# Changing a minibinder against a kinesin light chain

The starting design is an 80-residue minibinder whose three helices lie against a kinesin light chain from Pleosporales, possibly a single domain of that protein. All structures and binding outcomes here are computational predictions, not experimental measurements.

Target sequence: MRALIWKCAITLFSDGRWKEAEDLFEQELQTRKRVLGDEHPHTLSSIGNLASTYGNQGRWKEAEELEVQVMEARKRVLGNEHPHTLTSIDNLA

Starting binder: SGDVSDFSPSQKKEKNKLIAQLQRDYDAFFASGKKSKEKRKALLNSAFDRLDKFFKDNGLADASSVLKAFKGIVLADLDN

Computed backbone of the complex, before any changes:
Amino acid sequence: MRALIWKCAITLFSDGRWKEAEDLFEQELQTRKRVLGDEHPHTLSSIGNLASTYGNQGRWKEAEELEVQVMEARKRVLGNEHPHTLTSIDNLA
Amino acid sequence: SGDVSDFSPSQKKEKNKLIAQLQRDYDAFFASGKKSKEKRKALLNSAFDRLDKFFKDNGLADASSVLKAFKGIVLADLDN
């Protein structure tokens, strides 16, 4: 993570501005997709973490869309029976 | 929500303490030191978990969810 992103995030959390911190992380995810590619392990981990956040907020459709992206990318990169792929399948169940 | 919290003075102190601990462990990760990268990462992960527990214990599920995303981004970057 860029030092600027850390500083912005910590300031927002300290001020109780969680929604703005979330917006910052969504923007950072789009940057990772552009720079590293959609199927890079760090991009996939970030997508999975964001999906979990959306699920905890009751945003089930958005969470499902992100988890499907992760699962499909893991199937392509790691294979259908890889532990990380199986974790993604379980998250959708 | 995402607004400034109605924390009591005691809750504000605890939040600020946990954030300060998190900042300290983040800074320590990049400092030259005696601890291995794995130990420094574990300390940082623990600092995130303590703040997350504080949010959960105080009914701030939205803050907890966003913090988990932050933790995931940070830990993924540290593996690079």

Binder residues L22, Q23 and Y26 of helix 1 and F48 of helix 2 surround the target's W6, while binder F55 rests on the target's F13 and W18. Helix 3 lays V66 and F70 against the target's F13 and F25, and near its end D77 forms a salt bridge with the target's R32.

Each step changes the binder and compares the result with the incumbent, the best design so far.

## G2->D and A76->Y

Does this variant hold the target more tightly? In the model, yes. A76, on helix 3, rests against target H42, whereas the longer tyrosine reaches target D38 and H40 and hydrogen-bonds to D38. Binder D2, in a loop, makes no lasting contact. The tyrosine seems the likelier cause, though this pair cannot settle that. Both changes enter the incumbent.

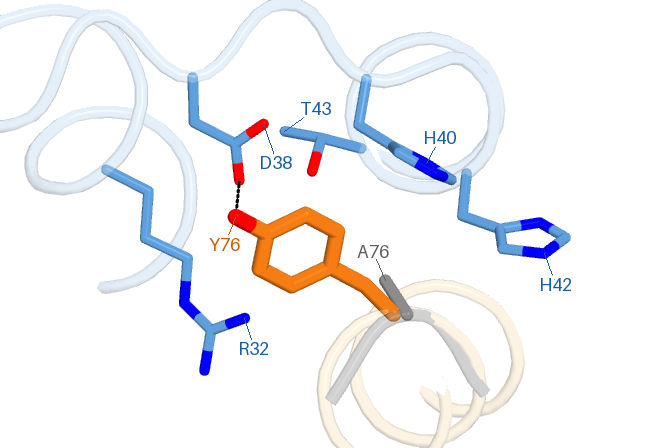
A76->Y near target R32, D38, H40, H42 and T43, with the old binder laid onto the new pose (old side chain gray, new one orange, target residues blue). Throughout, dashed lines are the polar contacts of just the one model drawn; some don't hold up in repeat predictions, and the text doesn't count them.

## A63->Y and F70->S

Might this variant bind more poorly? Yes, far poorer binding is expected, and the model cannot place it reliably. In the incumbent, A63 sits against target W18, and F70 covers target W6, A9, F13 and F25. Serine would leave that hydrophobic patch unfilled, and tyrosine may crowd the tryptophan.

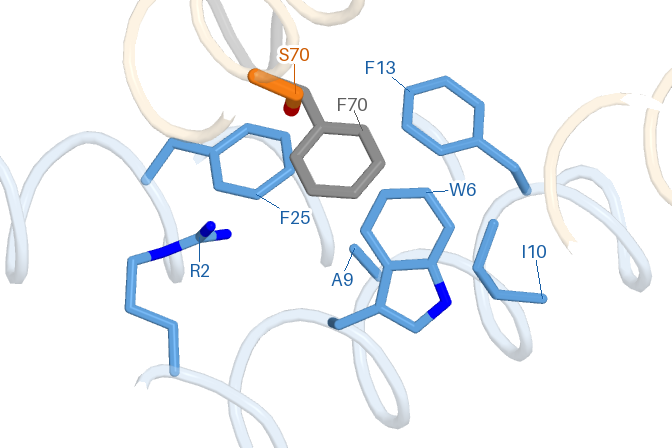
F70->S laid onto the earlier pose, among target R2, W6, A9, I10, F13 and F25.

## N16->H and A61->R

What happens to binding here? It likely goes down. On helix 1, the histidine turns a glancing contact with target S14 into packing and a backbone hydrogen bond. The arginine, like the alanine before it, only brushes target N56. Binder K68 and A69 lose their contacts, so the local gain may come at a cost along helix 3.

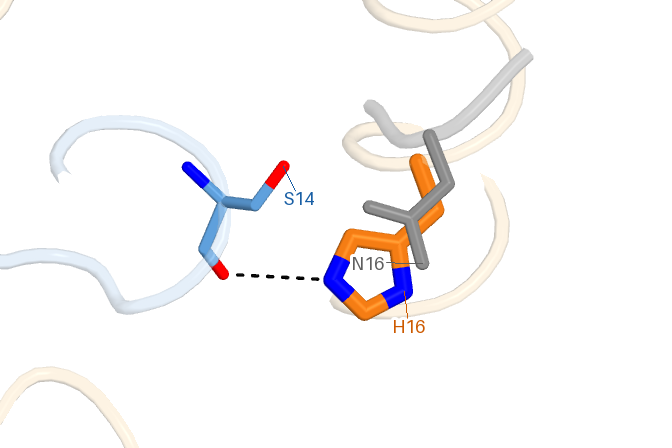
N16->H beside target S14.

## A63->G and D77->A

Is this a poorer binder than the incumbent? Yes, it is predicted to be much poorer. Glycine gives up the packing on target W18 and tends to destabilize helices. Alanine cannot keep D77's salt bridges, which in the incumbent reach both R2 and R32 of the target. Either loss could account for the drop.

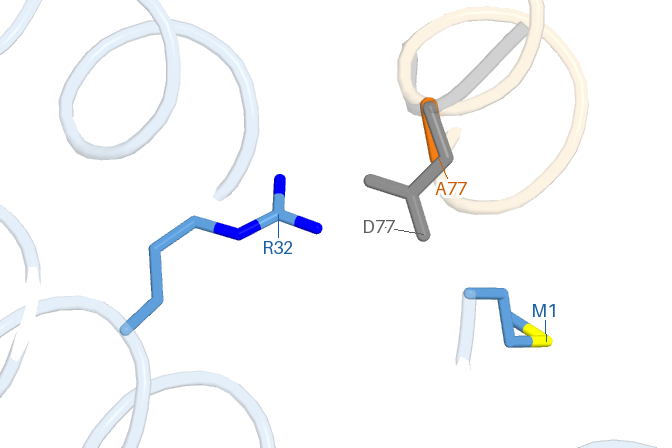
D77->A near target M1 and R32, with the old binder laid onto the new pose.

## K68->R and F70->L

How does binding fare with this pair? It is sharply impaired in the prediction, with no dependable pose. Arginine keeps the charge of K68, which lies against target N49. Leucine keeps F70 hydrophobic but lacks its broad, flat ring, which may matter among the target's aromatics.

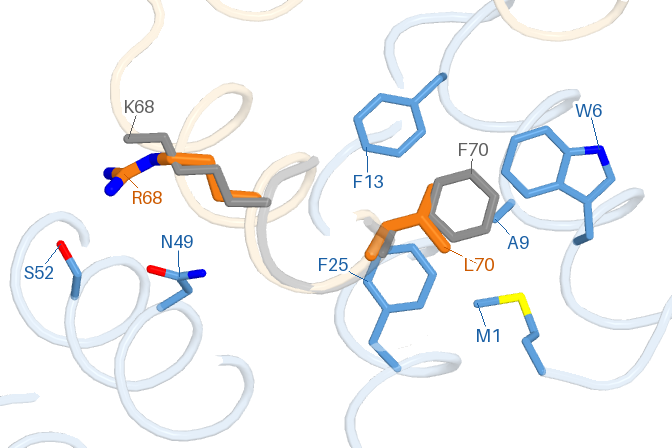
F70->L and K68->R with target M1, W6, A9, F13, F25, N49 and S52.

## F7->W and A63->F

Does this variant grip more tightly? Seemingly not; its modelled grip loosens greatly and its placement is uncertain. Both changes add bulk near target W18, which F7 grazes from a loop and A63 contacts directly. As with tyrosine, a ring at binder position 63 may not fit.

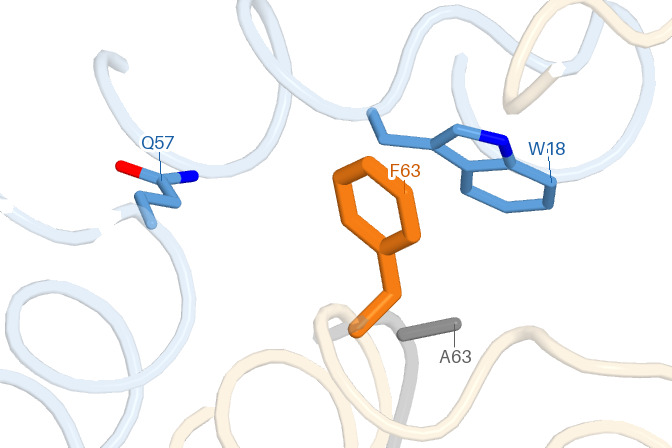
A63->F beside target W18 and Q57.

## F55->L and N80->D

Should we expect weaker binding from this pair? Yes, the prediction is much weaker. F55 spans target F13 and W18, but leucine reaches only W18. The binder's terminal residue hardly meets the target in either form, which makes the lost aromatic contact the more plausible cause.

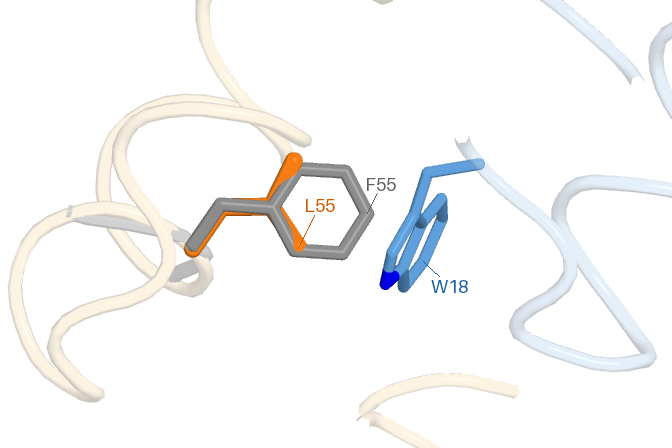
F55->L beside target W18, with the old binder laid onto the new pose.

## Y26->R

What does this change do to binding? It likely falls steeply, and no convincing pose emerges. Y26 lies against target W6. In this design, trading its ring for a flexible, charged chain may unsettle the packing around that tryptophan.

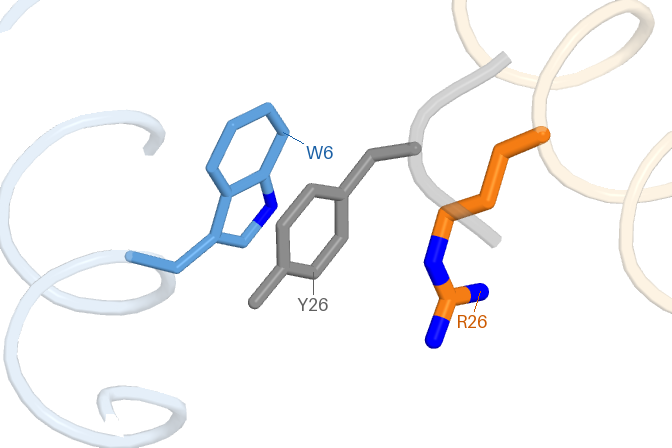
Y26->R laid onto the earlier pose, beside target W6.

## F55->I and A69->R

Is this variant a poorer binder than the incumbent? Yes, far poorer by prediction, with no reliable placement. Isoleucine removes the ring that spans target F13 and W18. A69 nestles against target S46 and L50, with a backbone hydrogen bond to S46, and arginine may be too long for that space.

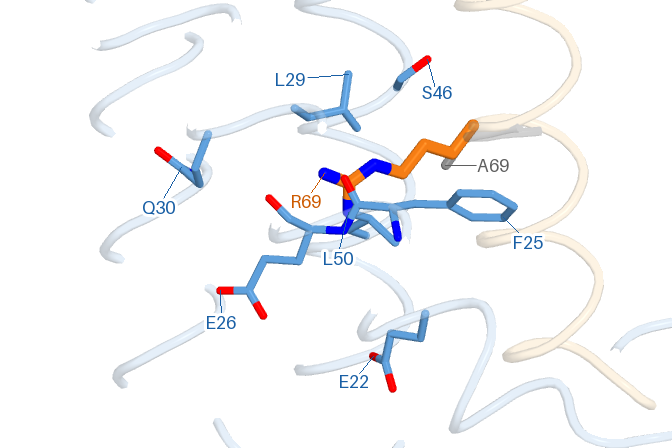
A69->R laid onto the earlier pose, among target E22, F25, E26, L29, Q30, S46 and L50.

## Q23->Y and D77->E

How does binding come out here? It is severely impaired in the model, which settles on no pose. Tyrosine removes the amide with which Q23 hydrogen-bonds to target W6. Glutamate keeps D77's charge but extends it, perhaps spoiling the fit to target R2 and R32.

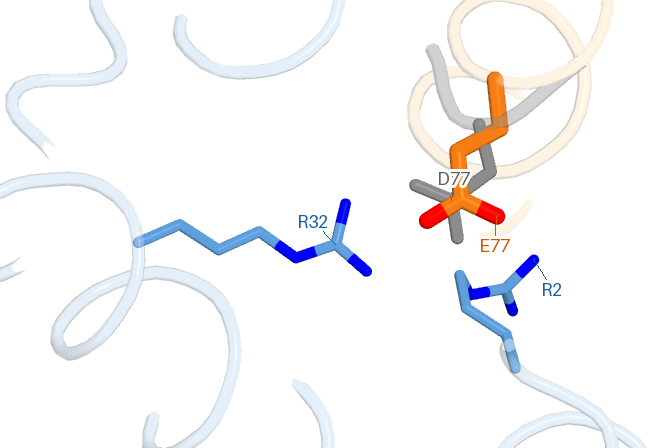
D77->E laid onto the earlier pose, near target R2 and R32.

## Y76->A

Does this variant hold on more tightly? Seemingly not; its predicted grip loosens. Alanine makes a backbone hydrogen bond to target H42 but gives up the tyrosine's packing on target D38 and H40 and its bond to D38. Because binder D2 stays in place, this step isolates the tyrosine and supports its contribution.

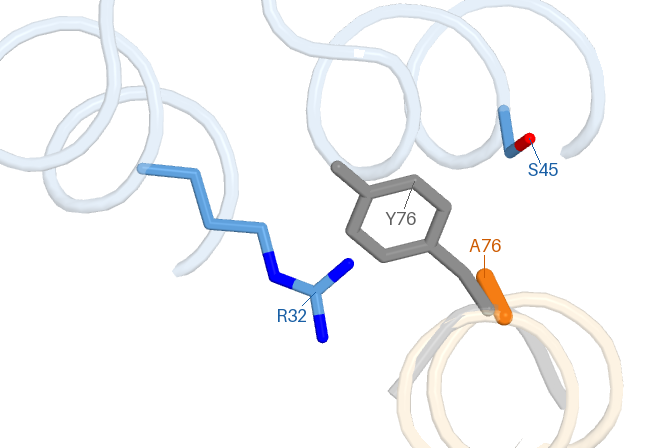
Y76->A near target R32 and S45, with the old binder laid onto the new pose.

## I19->M and D62->E

Might these changes weaken binding? Yes, much weaker binding is expected. Methionine keeps I19's contacts with target I10, F13 and S14. On helix 3, glutamate loses D62's hydrogen bond to target N56, lies against target K19 and comes close to target E22. Repulsion between the two glutamates is a plausible penalty.

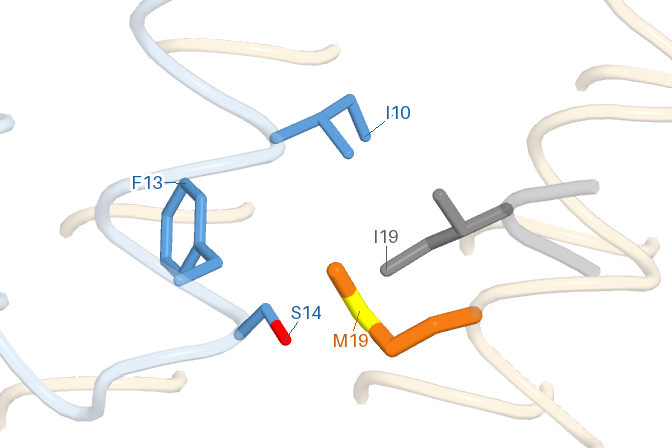
I19->M against target I10, F13 and S14.

## V4->Q and V66->A

What becomes of binding in this variant? It likely drops a long way. V4 rests on target G16 and W18 from a loop, and polar glutamine only skims them. Alanine at binder position 66 keeps target F13, A21 and E22 and adds W18, but no longer reaches F25. Both changes probably thin the hydrophobic packing.

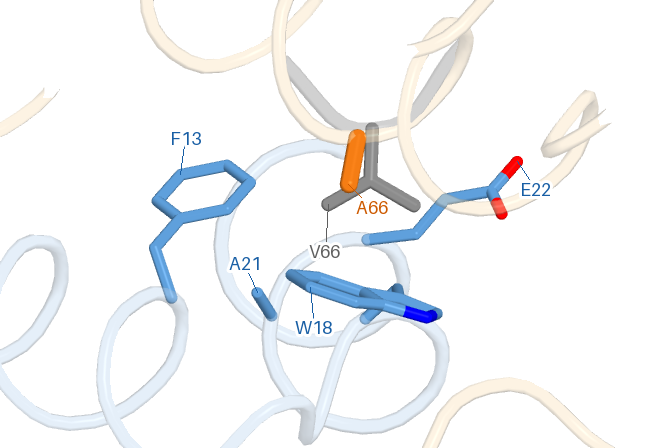
V66->A among target F13, W18, A21 and E22, with the old binder laid onto the new pose.

## V4->M and D77->F

Is this a poorer binder than the incumbent? Yes, it is computed to be far poorer, and its pose is unresolved. Phenylalanine cannot form D77's salt bridges with target R2 and R32. Methionine may also fit less neatly than valine against target G16 and W18.

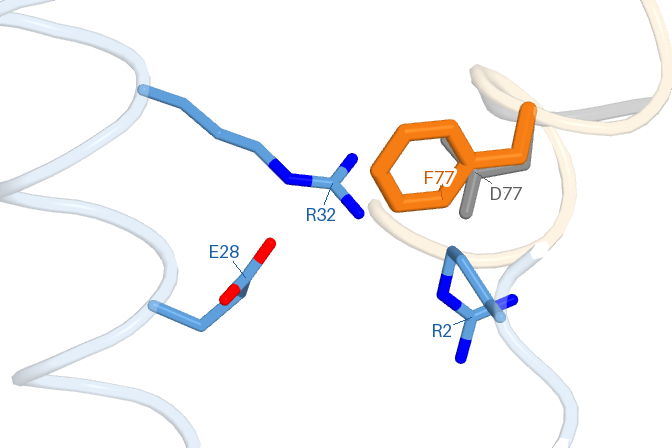
D77->F laid onto the earlier pose, near target R2, E28 and R32.

## D62->N and G72->H

Where does this pair leave binding? It is about unchanged in the prediction. Asparagine keeps the hydrogen bond to target N56, suggesting that binder position 62 needs no charge. Histidine adds packing on target H42, S45 and S46 and a hydrogen bond to H42, where glycine had little contact. These additions bring no evident benefit, and the incumbent stays.

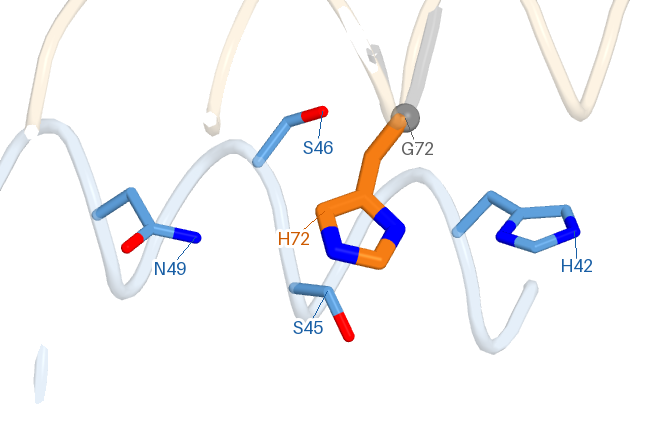
G72->H near target H42, S45, S46 and N49.

## D62->L

Does this variant hold the target more tightly? The model says yes. Leucine gives up the hydrogen bond to target N56 and instead packs against target W18, T53, N56 and Q57. Binder A61 now bonds to N56 through its backbone. Covering the tryptophan with a nonpolar side chain seems worth more than the old polar contact. Binder A69 loses its contacts with target S46 and L50, so these appear dispensable. L62 joins the incumbent.

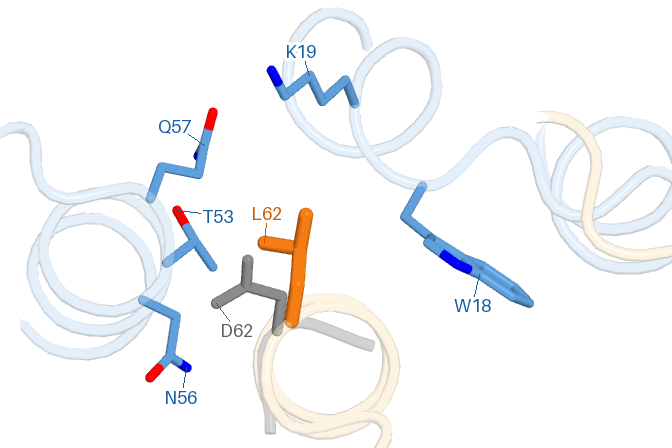
D62->L among target W18, K19, T53, N56 and Q57.

## F7->I and Y26->R

Might this variant bind more poorly? No; it is predicted to bind better. R26 keeps the packing on target W6 and adds a hydrogen bond to the backbone of target M1. Binder position 7 has no stable contact before or after.

The same arginine fared very badly alone, before L62 and I7 were present. Its effect seems to depend on the rest of the binder, in a way the contacts do not explain. Both changes are carried forward.

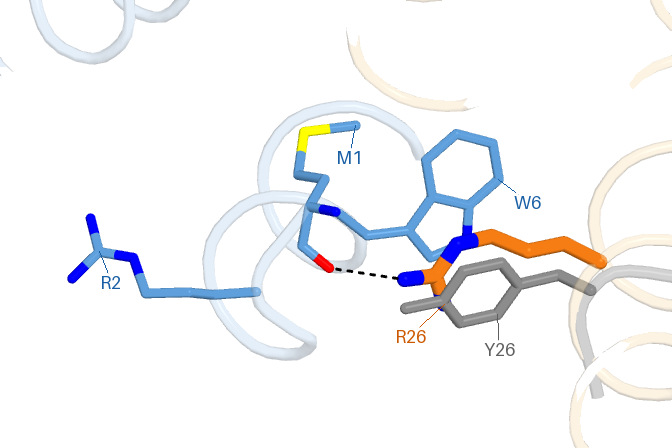
Y26->R near target M1, R2 and W6.

## V66->I

What happens to binding with this change? It likely goes down sharply, and the model finds no trustworthy pose. V66 sits among target F13, A21, E22 and T53. Isoleucine adds only one carbon, so this enclosed site may be sensitive to small shifts in packing.

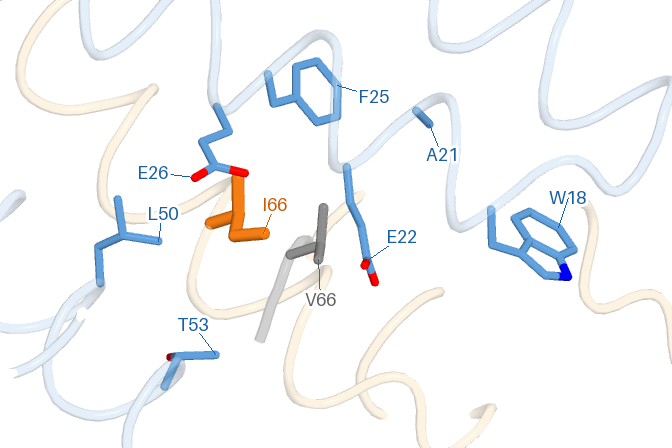
V66->I among target W18, A21, E22, F25, E26, L50 and T53.

## A61->S and V66->I

Is this a poorer binder than the incumbent? No, it is predicted to be roughly equivalent. Serine keeps A61's packing and backbone hydrogen bond with target N56. Isoleucine now retains all of valine's partners and also reaches target W18, so it is not simply too large. The contacts do not show why serine should offset its earlier penalty. The incumbent stays.

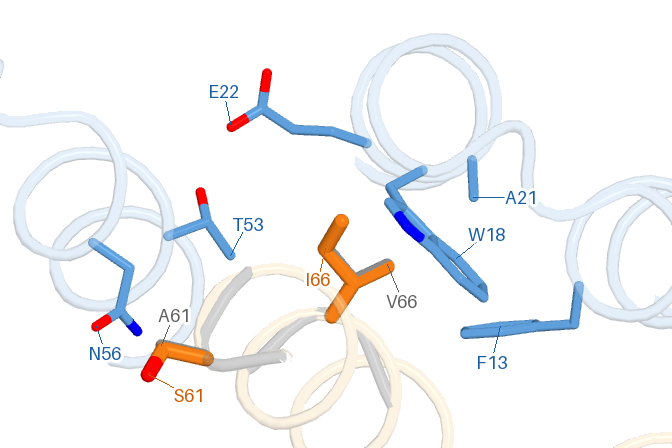
V66->I and A61->S with target F13, W18, A21, E22, T53 and N56.

## The resulting design

The best design carries G2->D, F7->I, Y26->R, D62->L and A76->Y. It is predicted to bind far better than the start, with a confidently modelled interface.

Final binder: SDDVSDISPSQKKEKNKLIAQLQRDRDAFFASGKKSKEKRKALLNSAFDRLDKFFKDNGLALASSVLKAFKGIVLYDLDN

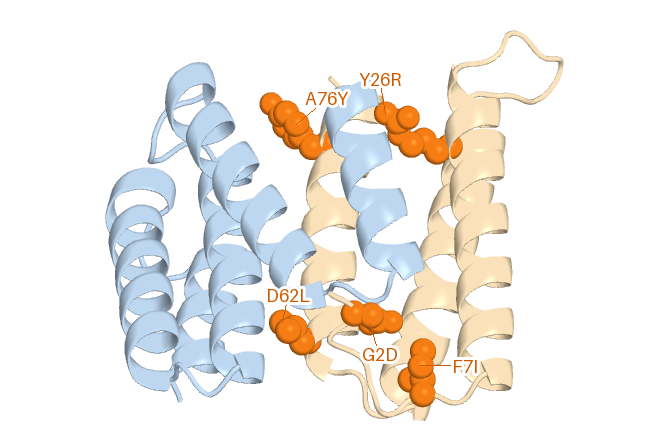
The whole final complex, with the target pale blue, the binder pale orange and the side chains that differ from the start as orange spheres.

## What this target wants

The predictions favor close hydrophobic cover of the target's W6, F13, W18 and F25. Binder F55 and F70 supply aromatic rings, V66 a compact branched side chain, and A63 a small one. Around target W6, binder L22, Q23 and F48 stay in place, and R26 is favored only in the company of I7 and L62.

The best-isolated predicted gains are leucine at binder position 62, against target W18, and tyrosine at 76, which ends up against target L36, H40 and H42. The models also favor keeping the short, acidic D77 opposite target R32.

They argue against shrinking binder F55, V66 or F70, placing rings at 63, replacing V4 or D77, and bringing a negative charge near target E22. These warnings come from paired changes, so each is tentative. Extra contacts alone do not ensure better predicted binding, and a change that is costly in one design can be tolerated or favored in another.